Designing a minibinder for a putative ABC transporter ATP-binding protein

A tyrosine on one of the target's loops offers a binder both an aromatic ring to lean on and a backbone to hydrogen bond with. The target is a putative ABC transporter ATP-binding protein from Actinomycetes, possibly just one domain of it, and the binder has 84 residues. All structures and binding effects here are predicted by computation, not measured.

Target sequence: MDVEYAYGPGAVPVISGLSLHIPAGSHLAVVGPSGTGKSTLTALLSGLYRPDSGRLTLGGVPAADADRSWIHRAVAMIPQEAYVFTGTVRDNLRYLRAEATDAELLASSVAVGAQDLVERLGGLHAAVGLDGPELSSGERQLIALARAHVSAASIVLLDEACCHLDPAAEERAENAFAARGTTLIVVAHRISSALRAPRVLVLDGERTAAGTHDELLGESPLYRELVGYWTADRPDDPGRPAPLSAPGARTPEPGPPAR

Starting binder: MRIRREYEHLFMFLYRVYGNPELQEKLKDNFPYPLDEEDKEALDELFDLIDELEETNDPEELDEILEEMNEIMEELLERAKRRR

Here is the predicted structure of the unmutated complex.
């Protein structure tokens, strides 16, 4: 699947000249500073936008020639901001596939790691949204992930969709989509997400690099910097020792940029 | 131009219910924030803009439509959140 994208006339191209092939059932992580190039790529791959130049094909079909309803059933994009609609848990999980059975809803909830949330809310018939309890950002992300898993999309785009989940919960959710043989594309905000992907794409606006984690450590100064940022957990002082190995050691509490 | 990240999930659902009047009414009834009649008309305007988005191939026209959608979604969500 080859992709090329540029903004309209007069804009600076963010992903100009990118040729990207994502085989069916493969797993790609997308990394880079800020969200401009990464979010633009996921938006293009979702089929929600037309590229200014170049083309998108999905399963060998040019997106420009495909039925839009087919694209929206084949592709699930989970953005960072997750909605929970007023109604029941059941209404939320089957919103995109109304024929889904309760057994399918529960199986998808288990797969993405939302089972405990669903049980705590009171099961599939529990009220959520305006009529229910207030949900955390991570709980909203779990509902959105379960909804997308129920949709049975062939291509799943996670655009920081797990950023409010702890690392174990993120791993479980990502693995749920990978385990179905879906084509999985993840905008990574943690090293663990990049390490799970056999192929990583590093975006830096007009510059890209692609390869395995180990290849990019050798070839991409930006990737090394991103990995250093993720592993240090303290970007303002990356040279300081981790506090885990020294009881009573003072950690520099807040680093420079908030995460 | 594209939809701002904070509105992408709503934009996705607008596309999923676009062309289906029953689902469009459902979205108005179960929206995450309280909607008055002005807000429901704003959702109808967003559906009309998706029609225009589907009909044009002009990149400048696409950018204008998406910018207008961002403005409508921003105003709708600000009004609805204030009523909460």
């Amino acid at each position: 699947m080859d992709v090329e994208y540029a903004y309209g006339p007069g804009a600076v191209p963010v992903i100009s000249g990118l040729s990207l092939h994502i085989p069916a059932g493969s797993h790609l992580a997308v990394v880079g500073p800020s969200g401009t190039g990464k979010s633009t790529l996921t938006a293009l791959l979702s089929g929600l936008y037309r590229p200014d130049s170049g083309r998108l094909t999905l399963g060998g079909v040019p997106a420009a020639d495909a039925d839009r309803s087919w694209i929206h059933r084949a592709v699930a994009m989970i953005p960072q901001e997750a909605y929970v609609f007023t109604g029941t848990v059941r209404d939320n999980l089957r919103y995109l596939r109304a024929e889904a059975t309760d057994a399918e809803l529960l199986a998808s909830s288990v797969a993405v790691g939302a089972q405990d949330l669903v049980e705590r809310l009171g099961g599939l018939h529990a009220a959520v949204g305006l009529d229910g309890p207030e949900l955390s950002s991570g709980e909203r992300q779990l509902i959105a992930l379960a909804r997308a898993h129920v949709s049975a999309a062939s291509i799943v785009l996670l655009d920081e969709a797990c950023c409010h989940l702890d690392p174990a919960a993120e791993e479980r959710a990502e693995n749920a989509f990978a385990a179905r043989g879906t084509t999985l594309i993840v905008v990574a905000h943690r090293i663990s997400s990049a390490l799970r992907a056999p192929r990583v794409l590093v975006l830096d606006g007009e510059r890209t690099a692609a390869g395995t984690h180990d290849e990019l450590l050798g070839e991409s100064p930006l990737y090394r910097e991103l990995v250093g940022y993720w592993t240090a957990d303290r970007p303002d002082d990356p040279g300081r020792p981790a506090p885990l190995s020294a009881p009573g050691a003072r950690t520099p509490e807040p680093g420079p940029p908030a995460r | 131009m594209r939809i701002r990240r904070e509105y992408e999930h709503l934009f996705m659902f607008l596309y999923r219910v676009y062309g289906n009047p029953e689902l469009q009414e459902k979205l108005k009834d179960n929206f995450p924030y309280p909607l008055d009649e002005e807000d429901k008309e704003a959702l109808d305007e967003l559906f009309d803009l998706i029609d225009e988005l589907e009909e044009t191939n002009d990149p400048e026209e696409l950018d204008e439509i998406l910018e207008e959608m961002n403005e409508i979604m921003e105003e709708l969500l600000e009004r609805a959140k204030r009523r909460r």

That tyrosine is the target's Y83, met by the binder's H9, L10 and P32. The binder's first helix lies across the site, with a second helix and the loop after it alongside. Each mutant is compared with the template, meaning the best design so far, and every substitution is in the binder.

What happens with I3->R and H9->L? The mutant scores far below the template and has no reliable predicted pose. In the template, loop residue I3 hydrogen bonds through its backbone to the target's Y49. H9, in the first helix, rests against the target's P79, A82 and Y83 and bonds to the backbone of E81 and Y83. Leucine has neither the ring nor the polar atoms, but the new arginine could also be responsible.

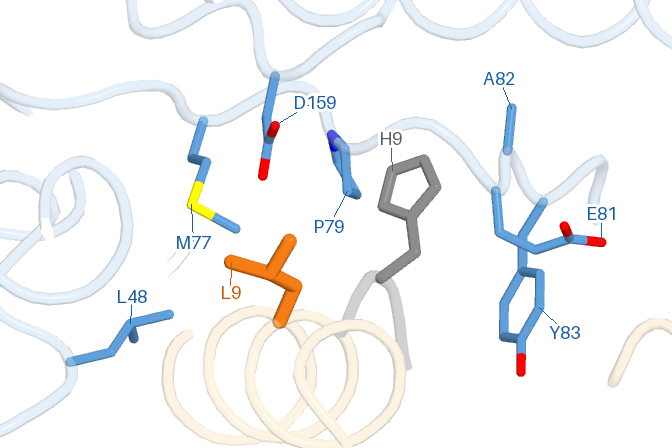
H9->L laid onto the template's pose near the target's P79, E81, A82 and Y83, with the old side chain gray, the new one orange and target residues blue. Only one of the repeated predictions is pictured each time, with dashes for its possible hydrogen bonds; a bond that most other predictions lack is treated as absent in the text.

How do F11->Y and F31->Y fare? They score far below the template, leaving the binder's placement uncertain. F11, in the first helix, lies against the target's L48, and loop residue F31 bonds through its backbone to the target's T86. Each substitution adds only a hydroxyl, which may be costly where a ring sits in tight, nonpolar surroundings.

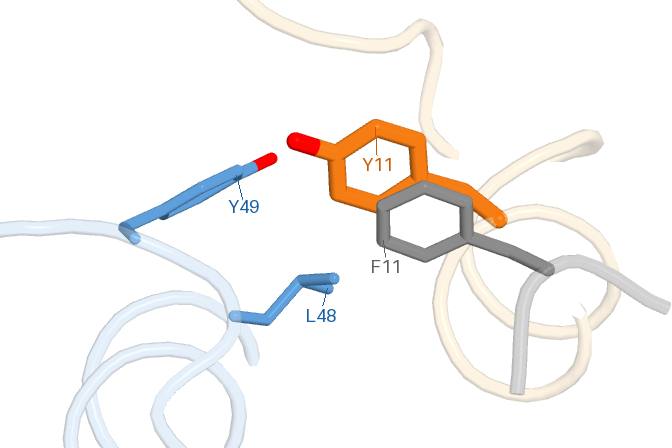
F11->Y beside the target's L48 and Y49.

What about L10->S with Y15->F? This mutant scores far below the template, and no dependable complex emerges. Both positions are in the first helix, where L10 touches the target's Y83, and Y15 touches its R68 and H72 and hydrogen bonds to R68. Phenylalanine drops that hydroxyl but keeps the ring. Serine gives up nonpolar bulk and favors helices less than leucine, a plausible but untested cause.

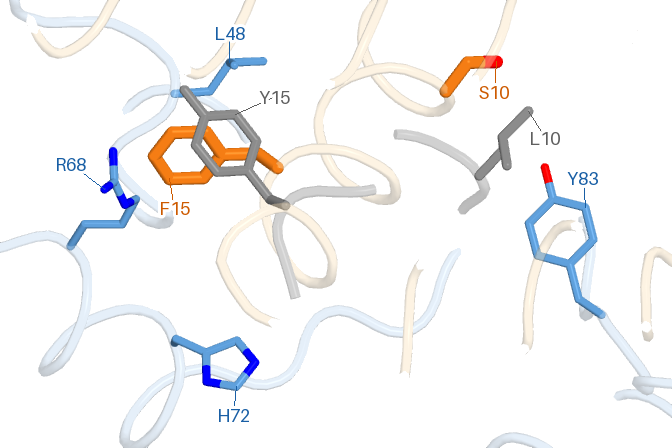
Y15->F and L10->S with the target's L48, R68, H72 and Y83.

Where do F13->L and P59->M leave the design? It scores far below the template, without a trustworthy pose. From the first helix, F13 nestles among the target's F85, Y95, L96 and R147, a patch that a smaller, nonaromatic leucine probably fills less well. P59, in the fourth helix, has no lasting target contact, though replacing it might affect the binder's fold.

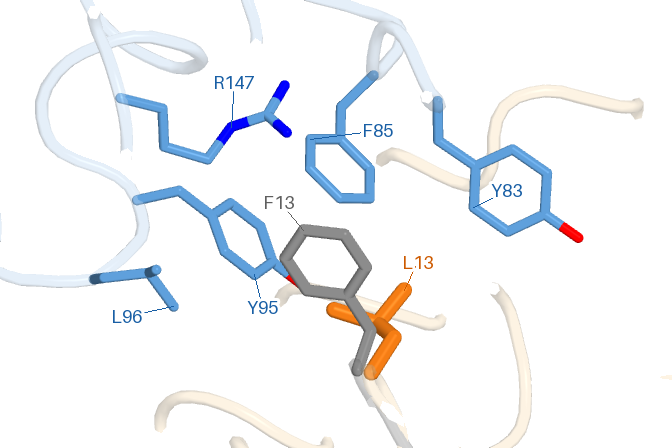
F13->L among the target's F85, Y95, L96 and R147.

What comes of Y33->R and L66->V? The pair scores far below the template, and the model cannot place the binder with confidence. Loop residue Y33 only grazes the target's L130, while L66, in the fourth helix, leans on the target's Y49. Valine is shorter and less suited to a helix, and arginine puts a charge in place of a ring, but these modest contacts do not explain so large a drop.

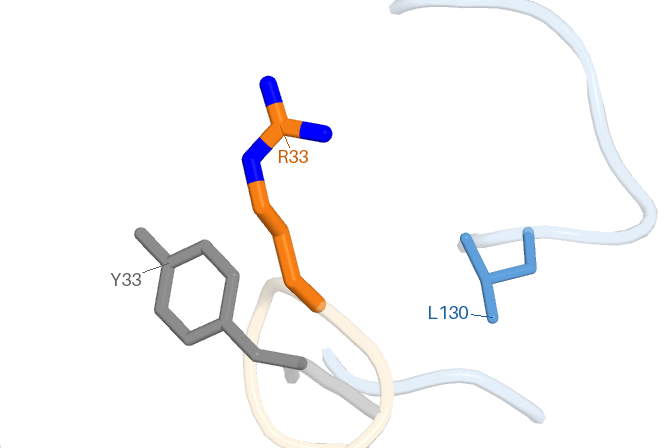
Y33->R near the target's L130.

How does the binder respond to I3->M and F31->Q? It scores far below the template and loses any well-defined pose. The two loop residues bond to the target's Y49 and T86, respectively, through backbone atoms that the new residues also have. The side chains may therefore matter by holding those loops in shape.

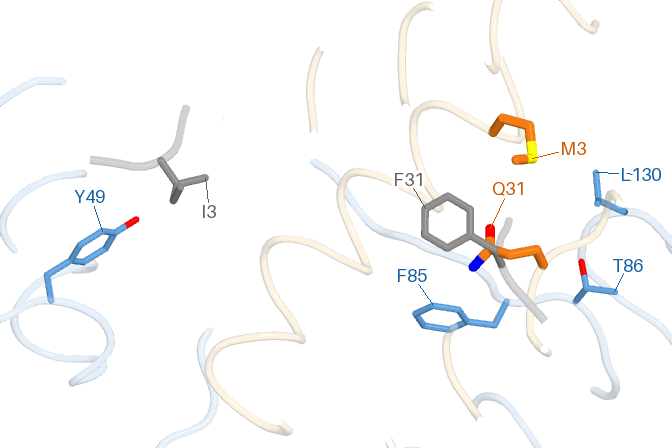
F31->Q and I3->M laid onto the template's pose, with the target's Y49, F85, T86 and L130.

What is the effect of F13->Q with R16->H? The result scores far below the template, with no convincing binding mode. Glutamine puts a polar amide where F13's ring meets the target's F85, Y95 and L96. Histidine shortens R16, one helical turn along, which touches the target's H72 and L96 and bonds to the H72 backbone. Both mutants lacking F13 fare badly, which casts suspicion on the lost ring without isolating it.

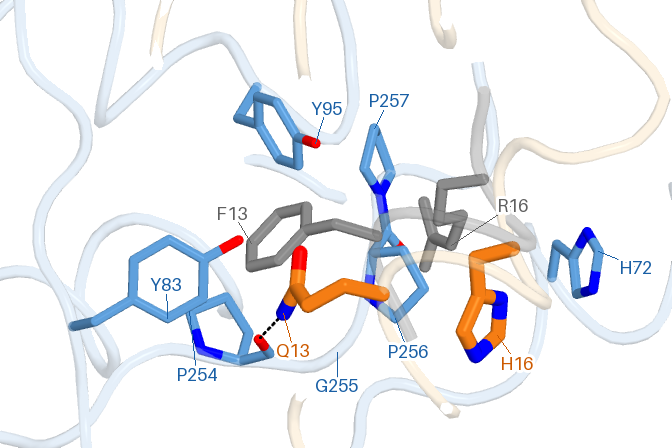
R16->H and F13->Q with the target's H72, Y83 and Y95.

What do N30->V and R84->Q do? Together they score far below the template, and the predicted pose is unreliable. N30, in the second helix, pairs backbone to backbone with the target's T86, touches T86 and Y95, and hydrogen bonds to Y95. A branched valine could disturb that backbone geometry. R84, at the binder's end, merely brushes the target's L130, so it seems the less likely cause.

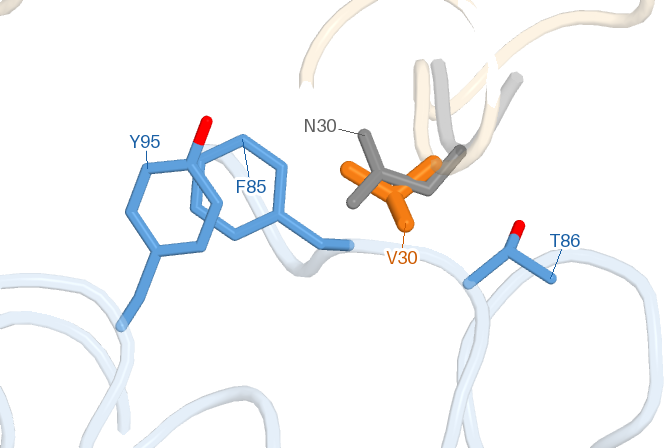
N30->V beside the target's F85, T86 and Y95.

How do H9->W and P34->Y compare? This mutant scores about level with the template, which stays in place. W9 still lies on the target's Y83 but gives up histidine's other contacts, including its hydrogen bonds. In the loop, Y34 only skims the target's L130, which P34 rests on. The binder's R5 also loses its salt bridge to the target's E160, and L66 its contact with Y49. The contacts do not explain the tie, though it suggests that H9's hydrogen bonds are dispensable when a ring remains.

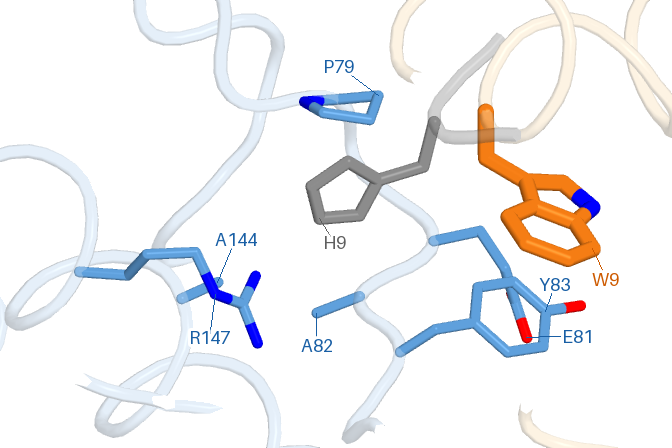
H9->W near the target's P79, E81, A82 and Y83.

What follows from R16->H and Y18->R? The mutant scores above the template and replaces it. H16 still touches the target's L96, but bonds to the backbone of Y95 instead of H72. Loop position 18 has no stable target contact before or after. The pose shifts: the binder's M1 and R2 gain bonds to the target's Y49 and Y7, while its Y15 and N30 lose bonds to R68 and Y95. Neither substitution can take sole credit, but H16 is tolerated here, which points further toward F13->Q in the earlier pairing.

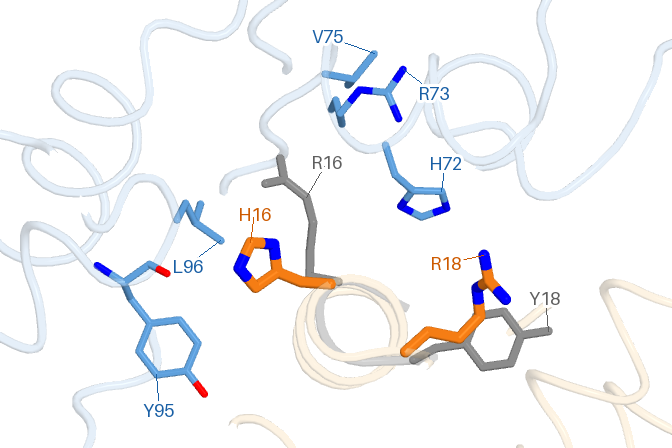
R16->H and Y18->R with the target's H72, Y95 and L96.

How does the design take M12->F and Y15->G? It scores above the template, and both substitutions carry forward. In the first helix, M12 touches only the target's M77, whereas F12 reaches V75, M77 and L96, a nonpolar surface well suited to a broad ring. G15 gives up tyrosine's packing on the target's R68 and scarcely meets H72, perhaps making room for F12. The binder's E6 and H9 gain hydrogen bonds to the target's Y83, and F31 to T86, while M1 and R2 lose theirs to Y49.

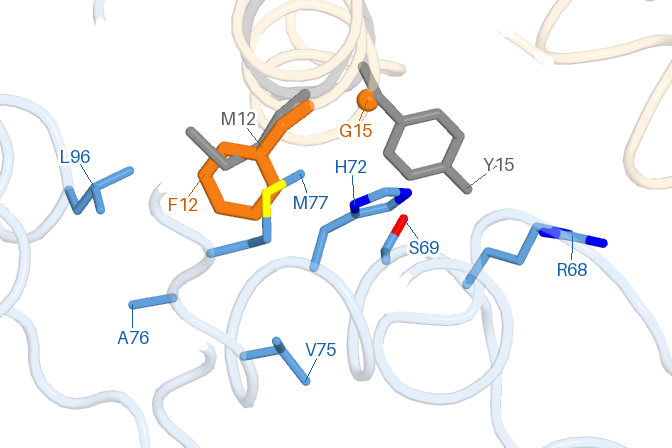
M12->F and Y15->G with the target's R68, H72, V75, M77 and L96.

What changes with V17->D and K26->R? This pair scores above the template and becomes the new one. V17, in the first helix, hardly reaches the target's Y95, but D17 hydrogen bonds to it. K26, in the second helix, has no persistent contact, but R26 lies against Y95 and bonds to its backbone. The binder's R2 also trades a bond to the target's T40 for one to S39. Engaging the tyrosine from two helices probably helps, though each substitution's share is unknown.

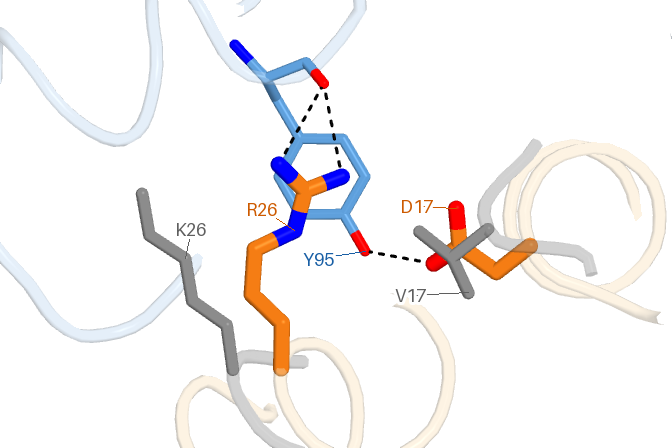
K26->R and V17->D around the target's Y95.

What is the outcome of P32->F with E54->N? The mutant scores far below the template, with no credible pose. P32 rests on the target's Y83 and stiffens its own loop in a way phenylalanine cannot. E54, in the third helix, forms salt bridges with the target's R50 and R68, which neutral asparagine cannot reproduce. Either loss could explain the drop.

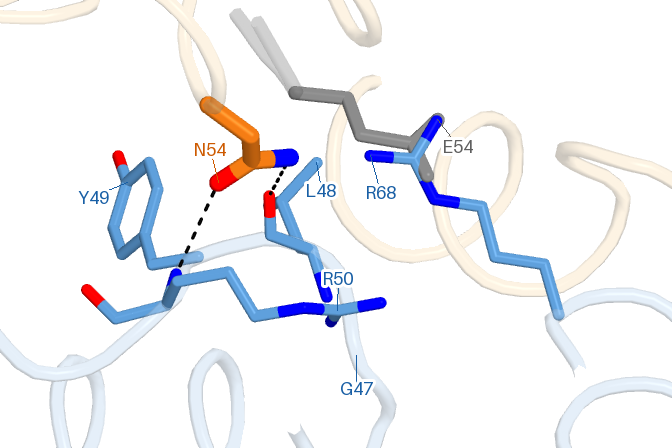
E54->N near the target's R50 and R68.

How do L10->F and R84->E turn out? They score below the template and are set aside. F10 touches the target's Y83 just as leucine does, while E84 loses arginine's contact with the target's L130. The binder's H9 and N30 pick up contacts with M77 and F85, but R2 loses S39, H9 loses A82 and F12 loses L96. The larger ring may nudge the first helix out of its best fit.

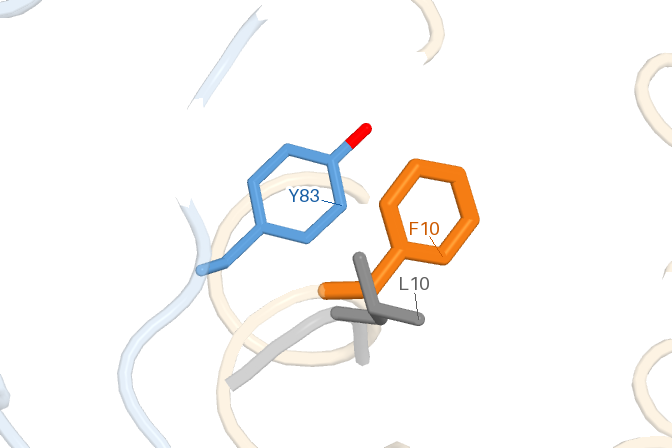
L10->F against the target's Y83.

What results from L66->I and L77->F? The mutant scores below the template, which is kept. Both positions lie in the fourth helix: I66 keeps the contact with the target's Y49, and F77, like leucine, only grazes Y83. The binder's H9 and N30 gain contacts with the target's M77, F85 and T86, while E8 slips off P79 and H9 off A82. These exchanges give no clear reason for the drop.

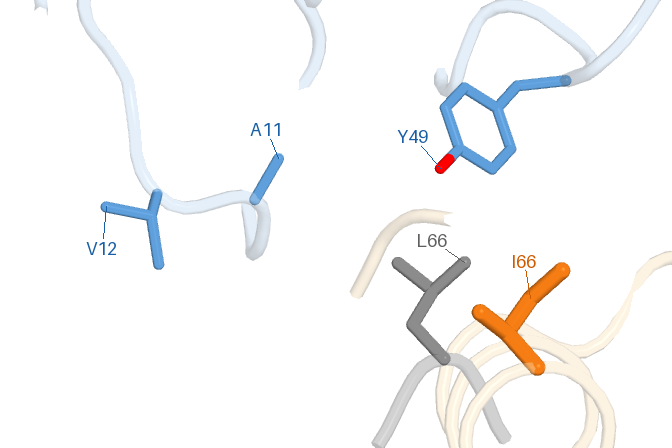
L66->I beside the target's Y49.

The best design overall carries M12->F, Y15->G, R16->H, V17->D, Y18->R and K26->R. It scores far above the start and has a confidently predicted interface.

Final binder: MRIRREYEHLFFFLGHDRGNPELQERLKDNFPYPLDEEDKEALDELFDLIDELEETNDPEELDEILEEMNEIMEELLERAKRRR

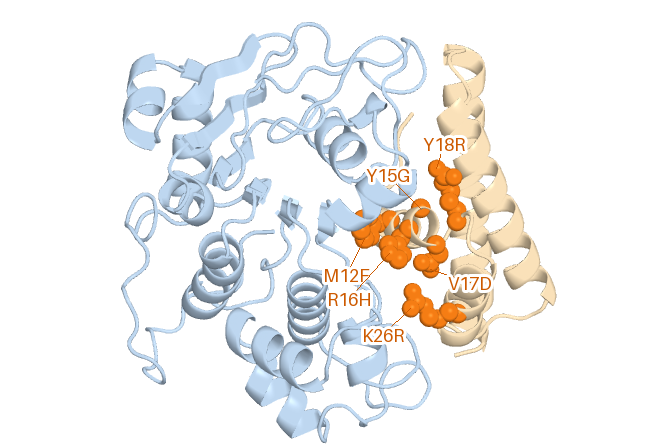
The final complex, with the target pale blue, the binder pale orange and side chains that differ from the start as orange spheres.

So what does this target want from a binder? The predictions favor a first helix rich in rings: F11 on the target's L48, F12 on M77 and L96, F13 among F85, Y95, L96 and R147, and H16 on H72 and L96. Around the target's Y83, they favor a ring at binder position 9, leucine at 10 and proline at 32. Polar contacts frame this core, with the binder's D17 and R26 bonding to Y95 and the backbone of N30 and F31 to T86. Opposite charges complete it, the binder's R5 meeting D159 and E160, and its E54 meeting R50 and R68. Position 15 can do without a side chain, at least alongside F12.

The predictions argue against removing the ring at 13, replacing F31 or N30, resizing L10, neutralizing E54, or putting a beta-branched residue at 66. Every mutant carries two substitutions, so these cautions are inferences rather than verdicts on single positions.